# Binding a gamma-butyrobetaine hydroxylase-like domain

A phenylalanine on the target's last helix offers a broad, nonpolar face to an approaching protein. It belongs to a gamma-butyrobetaine hydroxylase-like N-terminal domain-containing protein from unclassified Bacteroidota, approached here by a 64-residue minibinder. All structures and outcomes below are computational predictions, not measurements.

Target sequence: MSISFEISEIDVDTASQTLSIVWNDGETSFFPFDGLRKVCPCVFCRGGHEYMGKKMDPAELAKPAQREWRIRSVKPMGNYAIQIVWNDGHDSGLYRFEALRQLWEEFKLLEKT

Starting binder: QPIEIRISDDGEGLSPRQRREQLRFFRLLLRLGNPSAAARLRRNAAAYRRYTGREYDELLAEAQ

Computed backbone of the complex, before any changes:
């Protein structure tokens, strides 16, 4: 599958603890902060290099939040990803647009079950 | 093409349309059994009511 949509907007709303993305195809996706942190793709969050190929688990978006976060900044990385800088200083995750879109599409499938 | 990035602490940067879309997402989380959505709605009521009013109250009633 290669859904190759570009992103036009990212809204980070601390009050709702939700990061939202507006895609160029008109879709809007929503990612709770705690779920997004739990699926962070960096080597430390994954538990080692051997786990780096694991996909983001959409069930983490549906789970109750265990804590609140602040996002200090969101930095575009080339034309294909963002880096999120969290309030604890964590910034080593590179969230690829393609992976985020896949995560959202799979999350939506949870509703149908 | 530059990506528009907004970070807000109190929801003041979101349009009423965007806030309504967030409420629909929280409704989805509630249907999936995620109680954090209801807690978010209640704890941040002023931010939501400012921009969505009636729709917020309806969603909160559904969460019970």
């Amino acid at each position: 599958m290669s859904i190759s949509f570009e992103i036009s907007e990212i809204d980070v709303d601390t009050a709702s603890q939700t990061l939202s993305i507006v895609w160029n195809d008109g879709e809007t996706s929503f990612f709770p902060f705690d779920g997004l942190r739990k699926v962070c793709p960096c080597v430390f969050c994954r538990g080692g290099h051997e786990y780096m190929g694991k996909k983001m688990d959409p069930a983490e978006l549906a789970k109750p939040a265990q804590r609140e976060w602040r996002i200090r900044s969101v930095k575009p990385m080339g034309n294909y990803a963002i880096q999120i800088v969290w309030n604890d200083g964590h910034d080593s995750g590179l969230y690829r647009f393609e992976a985020l879109r896949q995560l959202w599409e799979e999350f939506k499938l949870l509703e149908k079950t | 093409q530059p990506i528009e990035i907004r970070i807000s602490d109190d929801g003041e940067g979101l349009s009423p349309r965007q806030r309504r879309e967030q409420l629909r997402f929280f409704r989805l989380l509630l249907r999936l059994g995620n109680p954090s959505a209801a807690a978010r709605l209640r704890r941040n009521a002023a931010a939501y009511r400012r921009y969505t009013g009636r729709e917020y109250d309806e969603l909160l009633a559904e969460a019970q």

The binder's strand pairs with the target's strand from Ser8 to Val12. Its first helix covers target Phe30, Trp104 and that phenylalanine, Phe107, while its second approaches target Ser16 and Glu68. Replacements are made in the binder, each time in the best design so far, called the parent.

## Design 1

The G11D+Q22F+R31Y+R40K combination is predicted to compromise affinity. In the parent, binder Gln22 hydrogen-bonds to target Ser16, and binder Arg40 forms a salt bridge with target Glu68; the other two positions only graze the target. Phenylalanine cannot make that hydrogen bond, and lysine keeps the charge with less reach. No reliable complex emerges, so the cause remains open.

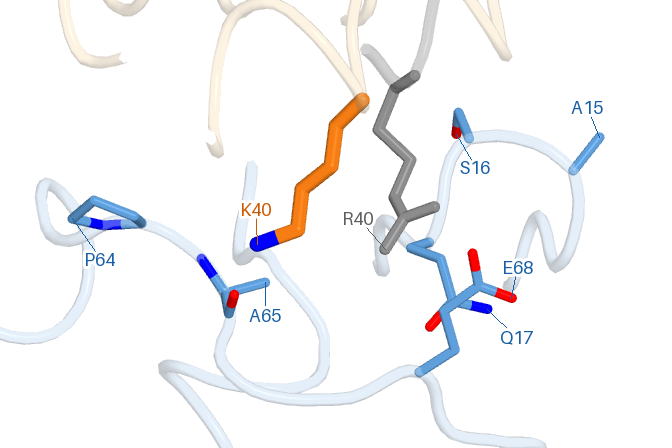
R40K overlaid on the parent's pose near target Ser16, Gln17 and Glu68, with the old side chain gray, the new one orange and target residues blue. Each close-up shows one of several predicted models, with close polar atoms joined by dashes; the discussion ignores those that don't recur across predictions.

## Design 2

Introducing E4H+S8T+D9H+F25T decreases predicted affinity and leaves the binding mode uncertain. Binder positions 4 and 8 pair with the target through their backbones, whereas Asp9 uses its charge to engage target Arg70. Binder Phe25 nestles against target Phe30, Pro32, Trp104 and Phe107. Losing either that charge or that ring could explain the decline.

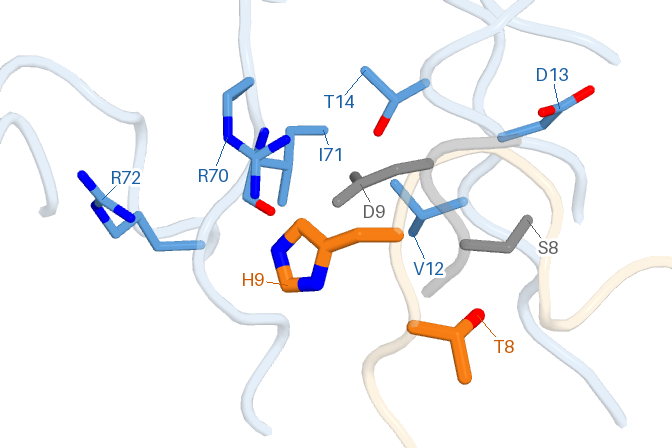
S8T and D9H overlaid on the parent's pose near target Val12, Thr14 and Arg70.

## Design 3

The binder with I3Y+S8T+L28H+A47W is expected to bind more avidly than the parent, and replaces it. Binder Tyr3 retains target Ile7, Ile10 and Phe97, exchanging Glu9 for Ser8 and Pro76; its ring may cover this largely nonpolar patch better. Binder Thr8 preserves the backbone bonds, His28 keeps target Phe107 but leaves Glu111, and Trp47 makes no lasting contact. No single replacement can be credited.

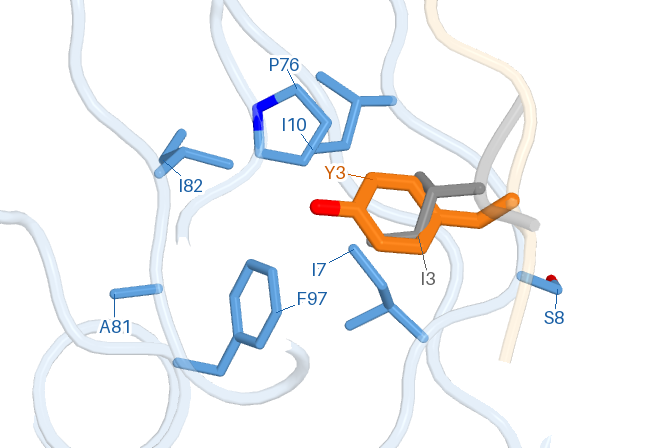
I3Y beside target Ile7, Ile10, Pro76 and Phe97.

## Design 4

The Q22A+F25R+L29I+S36T combination sharply compromises predicted affinity, and no dependable pose remains. Alanine cannot reproduce the hydrogen bonds from binder Gln22 to target Ser16 and Thr18, and arginine brings charge to the aromatic patch around binder position 25. The subtler replacements alter binder Leu29, beside target Ala62 and Phe107, and binder Ser36, bonded to the target's Ala65 backbone. Any could contribute.

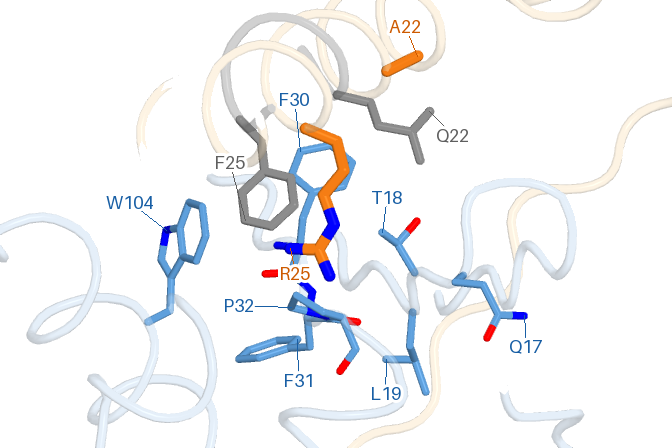
F25R and Q22A overlaid on the parent's pose near target Thr18, Phe30 and Trp104.

## Design 5

Introducing E4Q+F25Y+L32P+R43A greatly decreases predicted affinity, with no convincing placement on the target. Tyrosine adds a hydroxyl at the nonpolar seat of binder Phe25. Proline may distort the helix where binder Leu32 meets target Phe107, Leu110 and Glu111, and alanine removes binder Arg43's salt bridge to target Glu68. The tyrosine therefore cannot be judged separately.

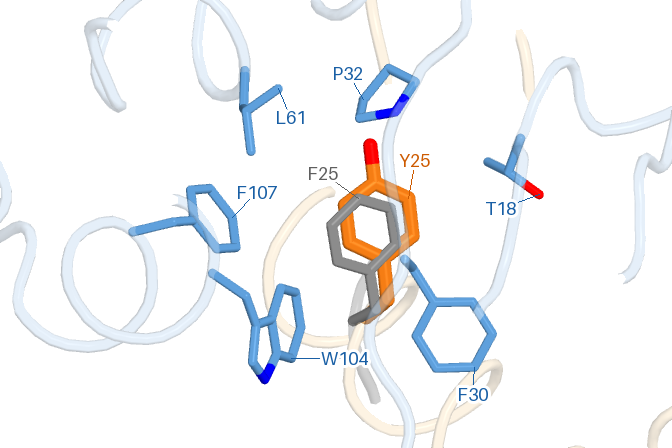
F25Y overlaid on the parent's pose near target Phe30, Pro32, Trp104 and Phe107.

## Design 6

The binder with Y3S+Q18N+F25M+F26Y is predicted to bind far less avidly than the parent, and its orientation is unresolved. Binder positions 3 and 25 both surrender rings that covered nonpolar surface, a plausible cost. Asparagine also shortens the side chain that bonded to target Glu9, while Tyr26 adds a hydroxyl near target Ser16 and Thr18.

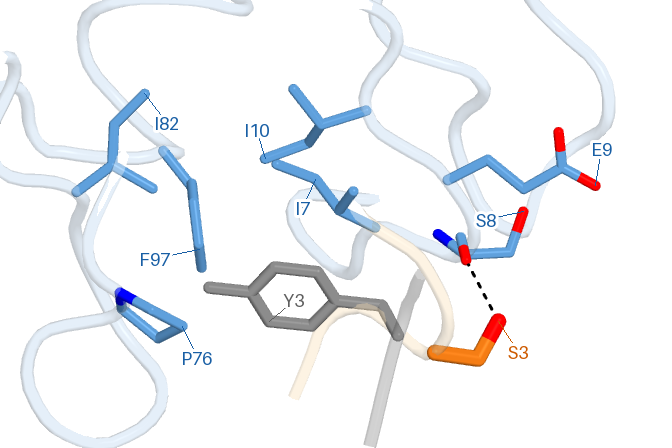
Y3S near target Ile7, Ile10, Pro76 and Phe97.

## Design 7

The I5V+E21K+F26N+L32W combination severely compromises predicted affinity and yields no trustworthy complex. Valine trims binder Ile5, which lay against target Ile10, Val74 and Pro76. Lysine reverses the charge of binder Glu21, a hydrogen-bond partner of target Thr28. Binder position 26 loses its ring and position 32 grows bulkier, and these effects cannot be separated.

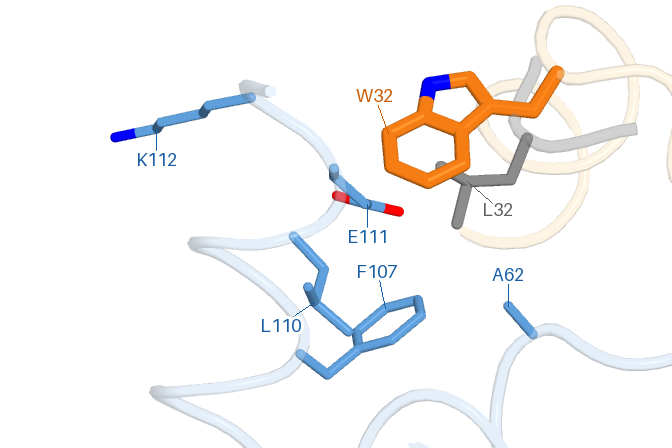
L32W near target Phe107, Leu110 and Glu111.

## Design 8

Introducing N44F decreases predicted affinity. Binder Asn44 only brushes target Ala15, and the phenylalanine finds no lasting partner. Binder Glu4 regains a backbone bond to target Ser8, but binder Arg19 loses its salt bridge to target Asp13, and binder Arg40 lies less closely against target Glu68. The ring may disturb the fit without adding useful contact.

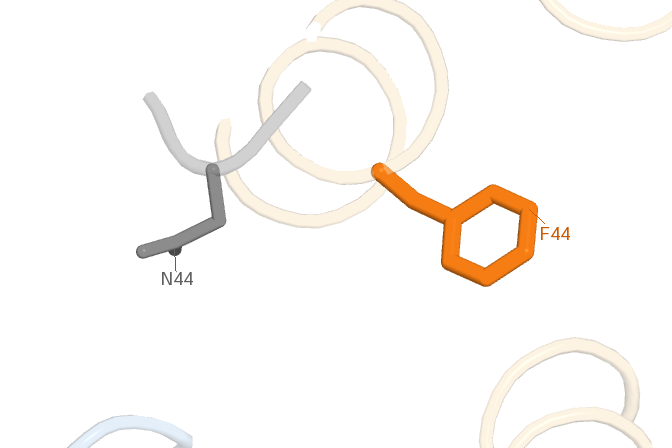
N44F with the parent overlaid on the new pose and no target residue close enough to draw.

## Design 9

The binder with Y48F is expected to bind more avidly than the parent, and is carried forward. Neither ring at this second-helix position touches the target consistently. Elsewhere, binder Glu4 recovers its backbone bond to target Ser8, and binder Asn34 leaves target Pro64. That same bond returned in Design 8, so the contacts do not explain the gain.

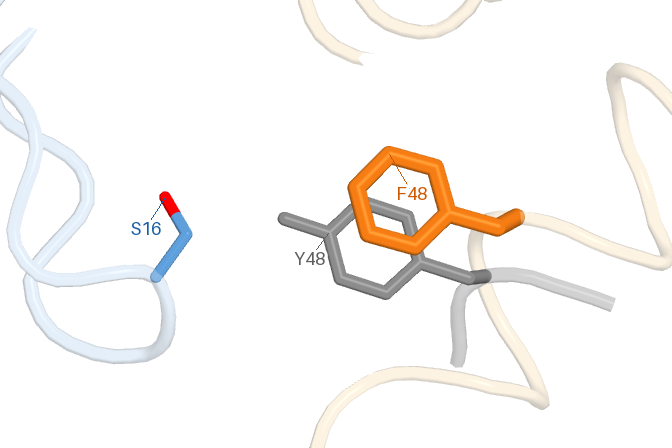
Y48F with target Ser16 nearby.

## Design 10

The T8S+N44M pair boosts predicted affinity and gives the new parent. Restoring binder Ser8 leaves the bonds to target Val12 and Thr14 intact. Binder Met44 trades asparagine's hydrogen bond to the target's Ala15 backbone for close contact with Ala15 and Ser16, and binder Arg40 now bonds to that backbone. Flexible methionine may fit where rigid phenylalanine did not, although the serine could also contribute.

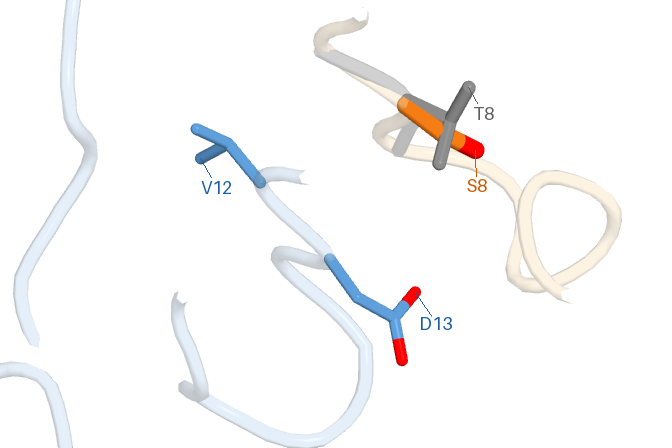
T8S beside target Val12 and Asp13.

## Design 11

Introducing L29F greatly decreases predicted affinity, and the model no longer settles on a pose. Binder Leu29 sits against target Ala62 and Phe107. Since this replacement stands alone and remains hydrophobic, the likely difficulty is shape: a broad ring may crowd a space that accommodates leucine.

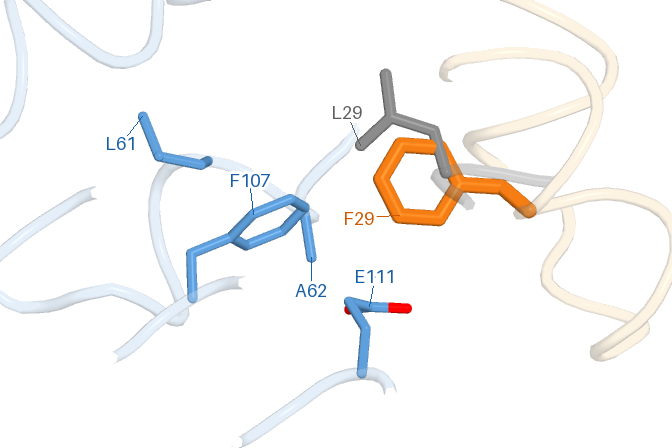
L29F near target Leu61, Ala62 and Phe107.

## Design 12

The binder with Q22A+R40N is predicted to bind far less avidly than the parent, without a well-defined complex. Alanine removes the amide that bonded to target Ser16 and Thr18. Asparagine lacks the length and charge with which binder Arg40 spanned target Ala15, Ser16, Gln17 and Glu68. Both changes strip polar partners from the same target turn.

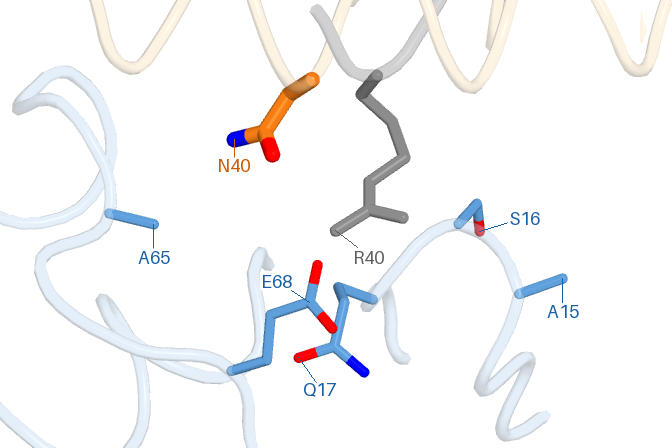
R40N overlaid on the parent's pose near target Ala15, Ser16, Gln17 and Glu68.

## Design 13

The S8G+Q22D pair strongly compromises predicted affinity, leaving no credible pose. Glycine can still form backbone bonds to target Val12 and Thr14, but may loosen the binder's strand. Aspartate at binder position 22 is shorter than glutamine and places a charge near target Phe30. Either could be responsible.

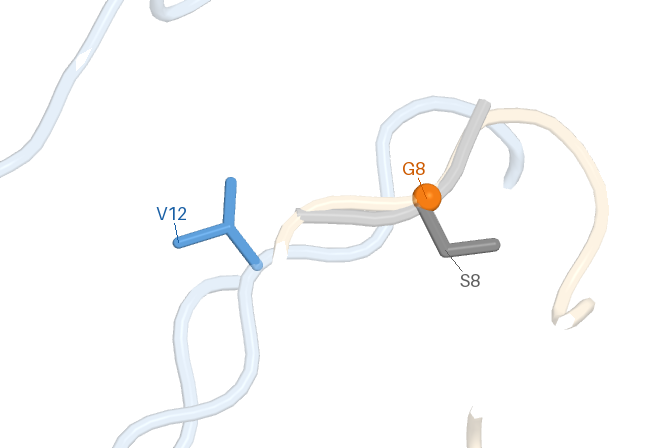
S8G beside target Val12.

## Design 14

Introducing I5M greatly decreases predicted affinity. Binder Met5 keeps target Ile10 and Pro76, leaves Val74, and reaches Ile7, Ile82 and Phe97. The strand pairing shifts: target Ser8 now bonds to binder Arg6 instead of Glu4, and binder Tyr3 leaves target Ser8 and Ile10. Branched isoleucine may hold the strand in register, which matters more here than methionine's wider reach appears to.

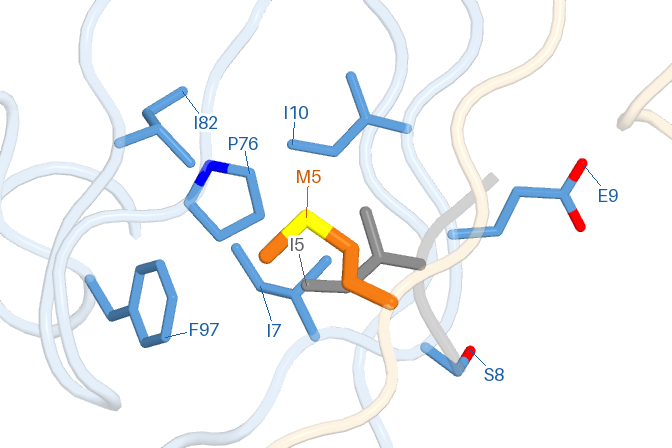
I5M near target Ile7, Ile10, Ile82 and Phe97, with the parent overlaid on the new pose.

## Design 15

The binder with I5S+F26M is expected to bind far less avidly than the parent, and cannot be placed with confidence. Small, polar serine is a poor match for target Ile10, Val74 and Pro76. Binder Phe26 only skims target Ser16 and Thr18, making position 5 the likelier cause, though not an isolated one.

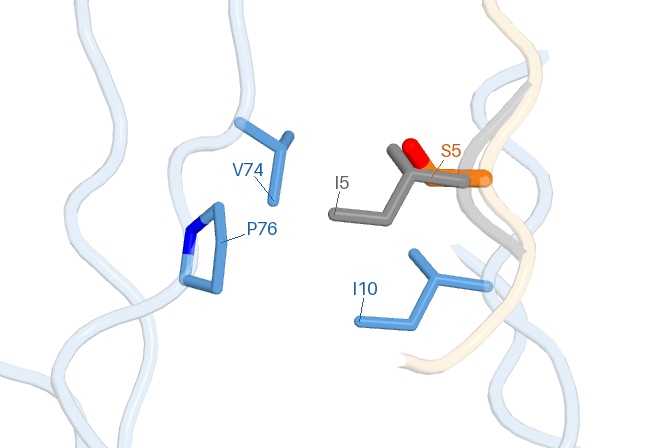
I5S near target Ile10, Val74 and Pro76.

## Design 16

The Y3T+L14W pair sharply compromises predicted affinity. Binder Thr3 merely grazes target Ile7, abandoning the patch that tyrosine covered. Binder Trp14 keeps target Asp11, leaves Asp13, reaches Ser20 and Phe30, and hydrogen-bonds to Glu9. However, target Ser8 again pairs with binder Arg6, and binder Glu4 loses its backbone bonds. The new contacts apparently cannot offset the displaced strand.

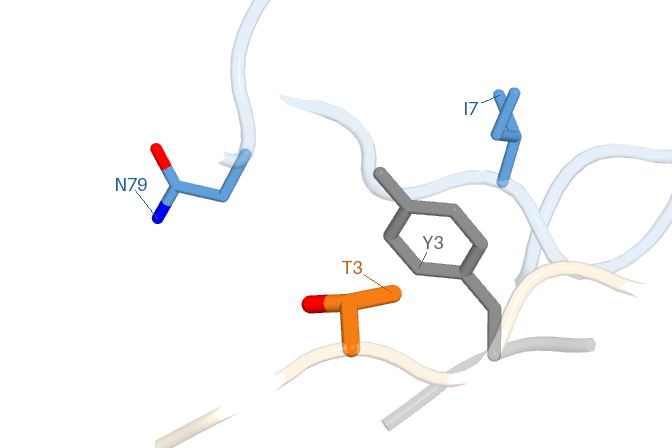
Y3T near target Ile7 and Asn79, with the parent overlaid on the new pose.

## Design 17

Introducing E21A+R40N greatly decreases predicted affinity. Binder Ala21 still touches target Phe30 but cannot hydrogen-bond to Thr28, and binder Asn40 retains only target Ser16. Binder Arg43 also loses its salt bridge to target Glu68, and binder Ser36 its bond to target Ala65, suggesting that the second helix loosens.

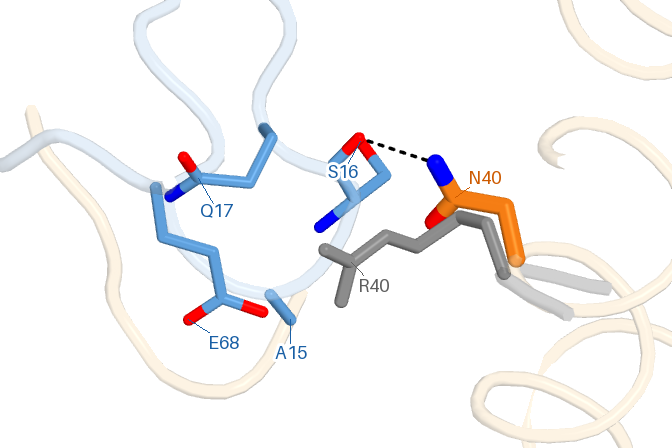
R40N near target Ala15, Ser16, Gln17 and Glu68.

## Design 18

The binder with Y3P+Q22H+P35R+M44A is predicted to bind far less avidly than the parent. Binder Pro3 has only slight contact with target Ile7, and binder Arg35 sits more loosely against target Pro64 than proline did. Binder His22 keeps the hydrogen bond to target Thr18 but not Ser16, while binder Ala44 still meets target Ala15 and Ser16. The cost may be spread across several sites.

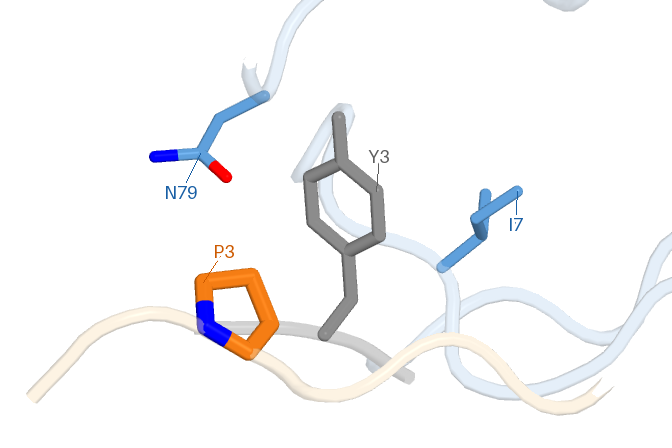
Y3P near target Ile7 and Asn79, with the parent overlaid on the new pose.

## Design 19

The R40N replacement severely compromises predicted affinity. Binder Asn40 sustains none of arginine's contacts with target Ala15, Ser16, Gln17 and Glu68. Binder Met44 also leaves target Ala15, and binder His28 loses its bond to the target's Phe107 backbone, suggesting that arginine steadies the wider interface. This replacement alone could account for Designs 12 and 17, leaving Q22A and E21A unresolved.

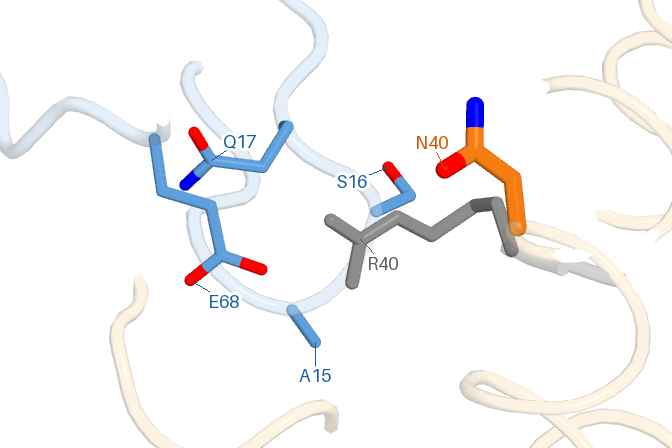
R40N beside target Ala15, Ser16, Gln17 and Glu68.

## What the target asks of a binder

Design 10 is the best overall, with a confidently modelled interface and far better predicted binding than the start. It carries I3Y+L28H+N44M+A47W+Y48F.

Final binder: QPYEIRISDDGEGLSPRQRREQLRFFRHLLRLGNPSAAARLRRMAAWFRRYTGREYDELLAEAQ

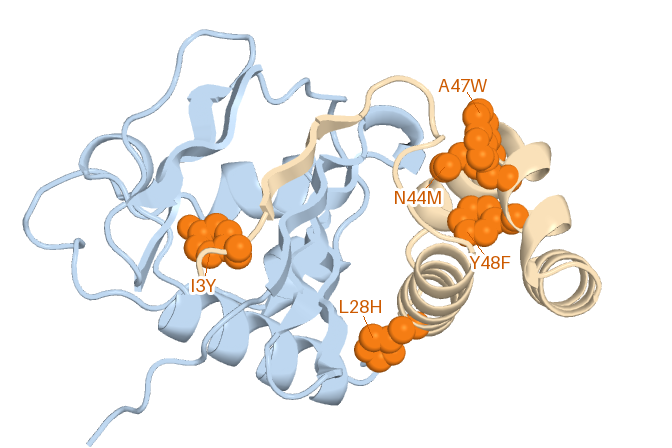
The final complex, with the target pale blue, the binder pale orange and side chains that differ from the start shown as orange spheres.

The predictions favor a binder strand held in register, with backbone bonds from positions 4, 6 and 8. Branched, hydrophobic Ile5 suits target Ile10, Val74 and Pro76, while a large side chain such as binder Tyr3 covers the patch around target Phe97.

On the binder's first helix, they favor moderately sized Leu29 against target Phe107. Binder Phe25 on the aromatic patch and Gln22 bonded to target Ser16 and Thr18 also appear worth keeping, although both were only replaced in combinations.

On its second helix, they favor long, positively charged Arg40 between the target's Ala15 backbone and Glu68, accompanied by binder Arg43 and flexible Met44. Phenylalanine is preferred to tyrosine at binder position 48 for reasons the contacts do not reveal.

The clearest things to avoid in the binder are phenylalanine at positions 29 and 44, short, neutral asparagine at 40, and methionine at 5, whose added contacts come with a shifted strand.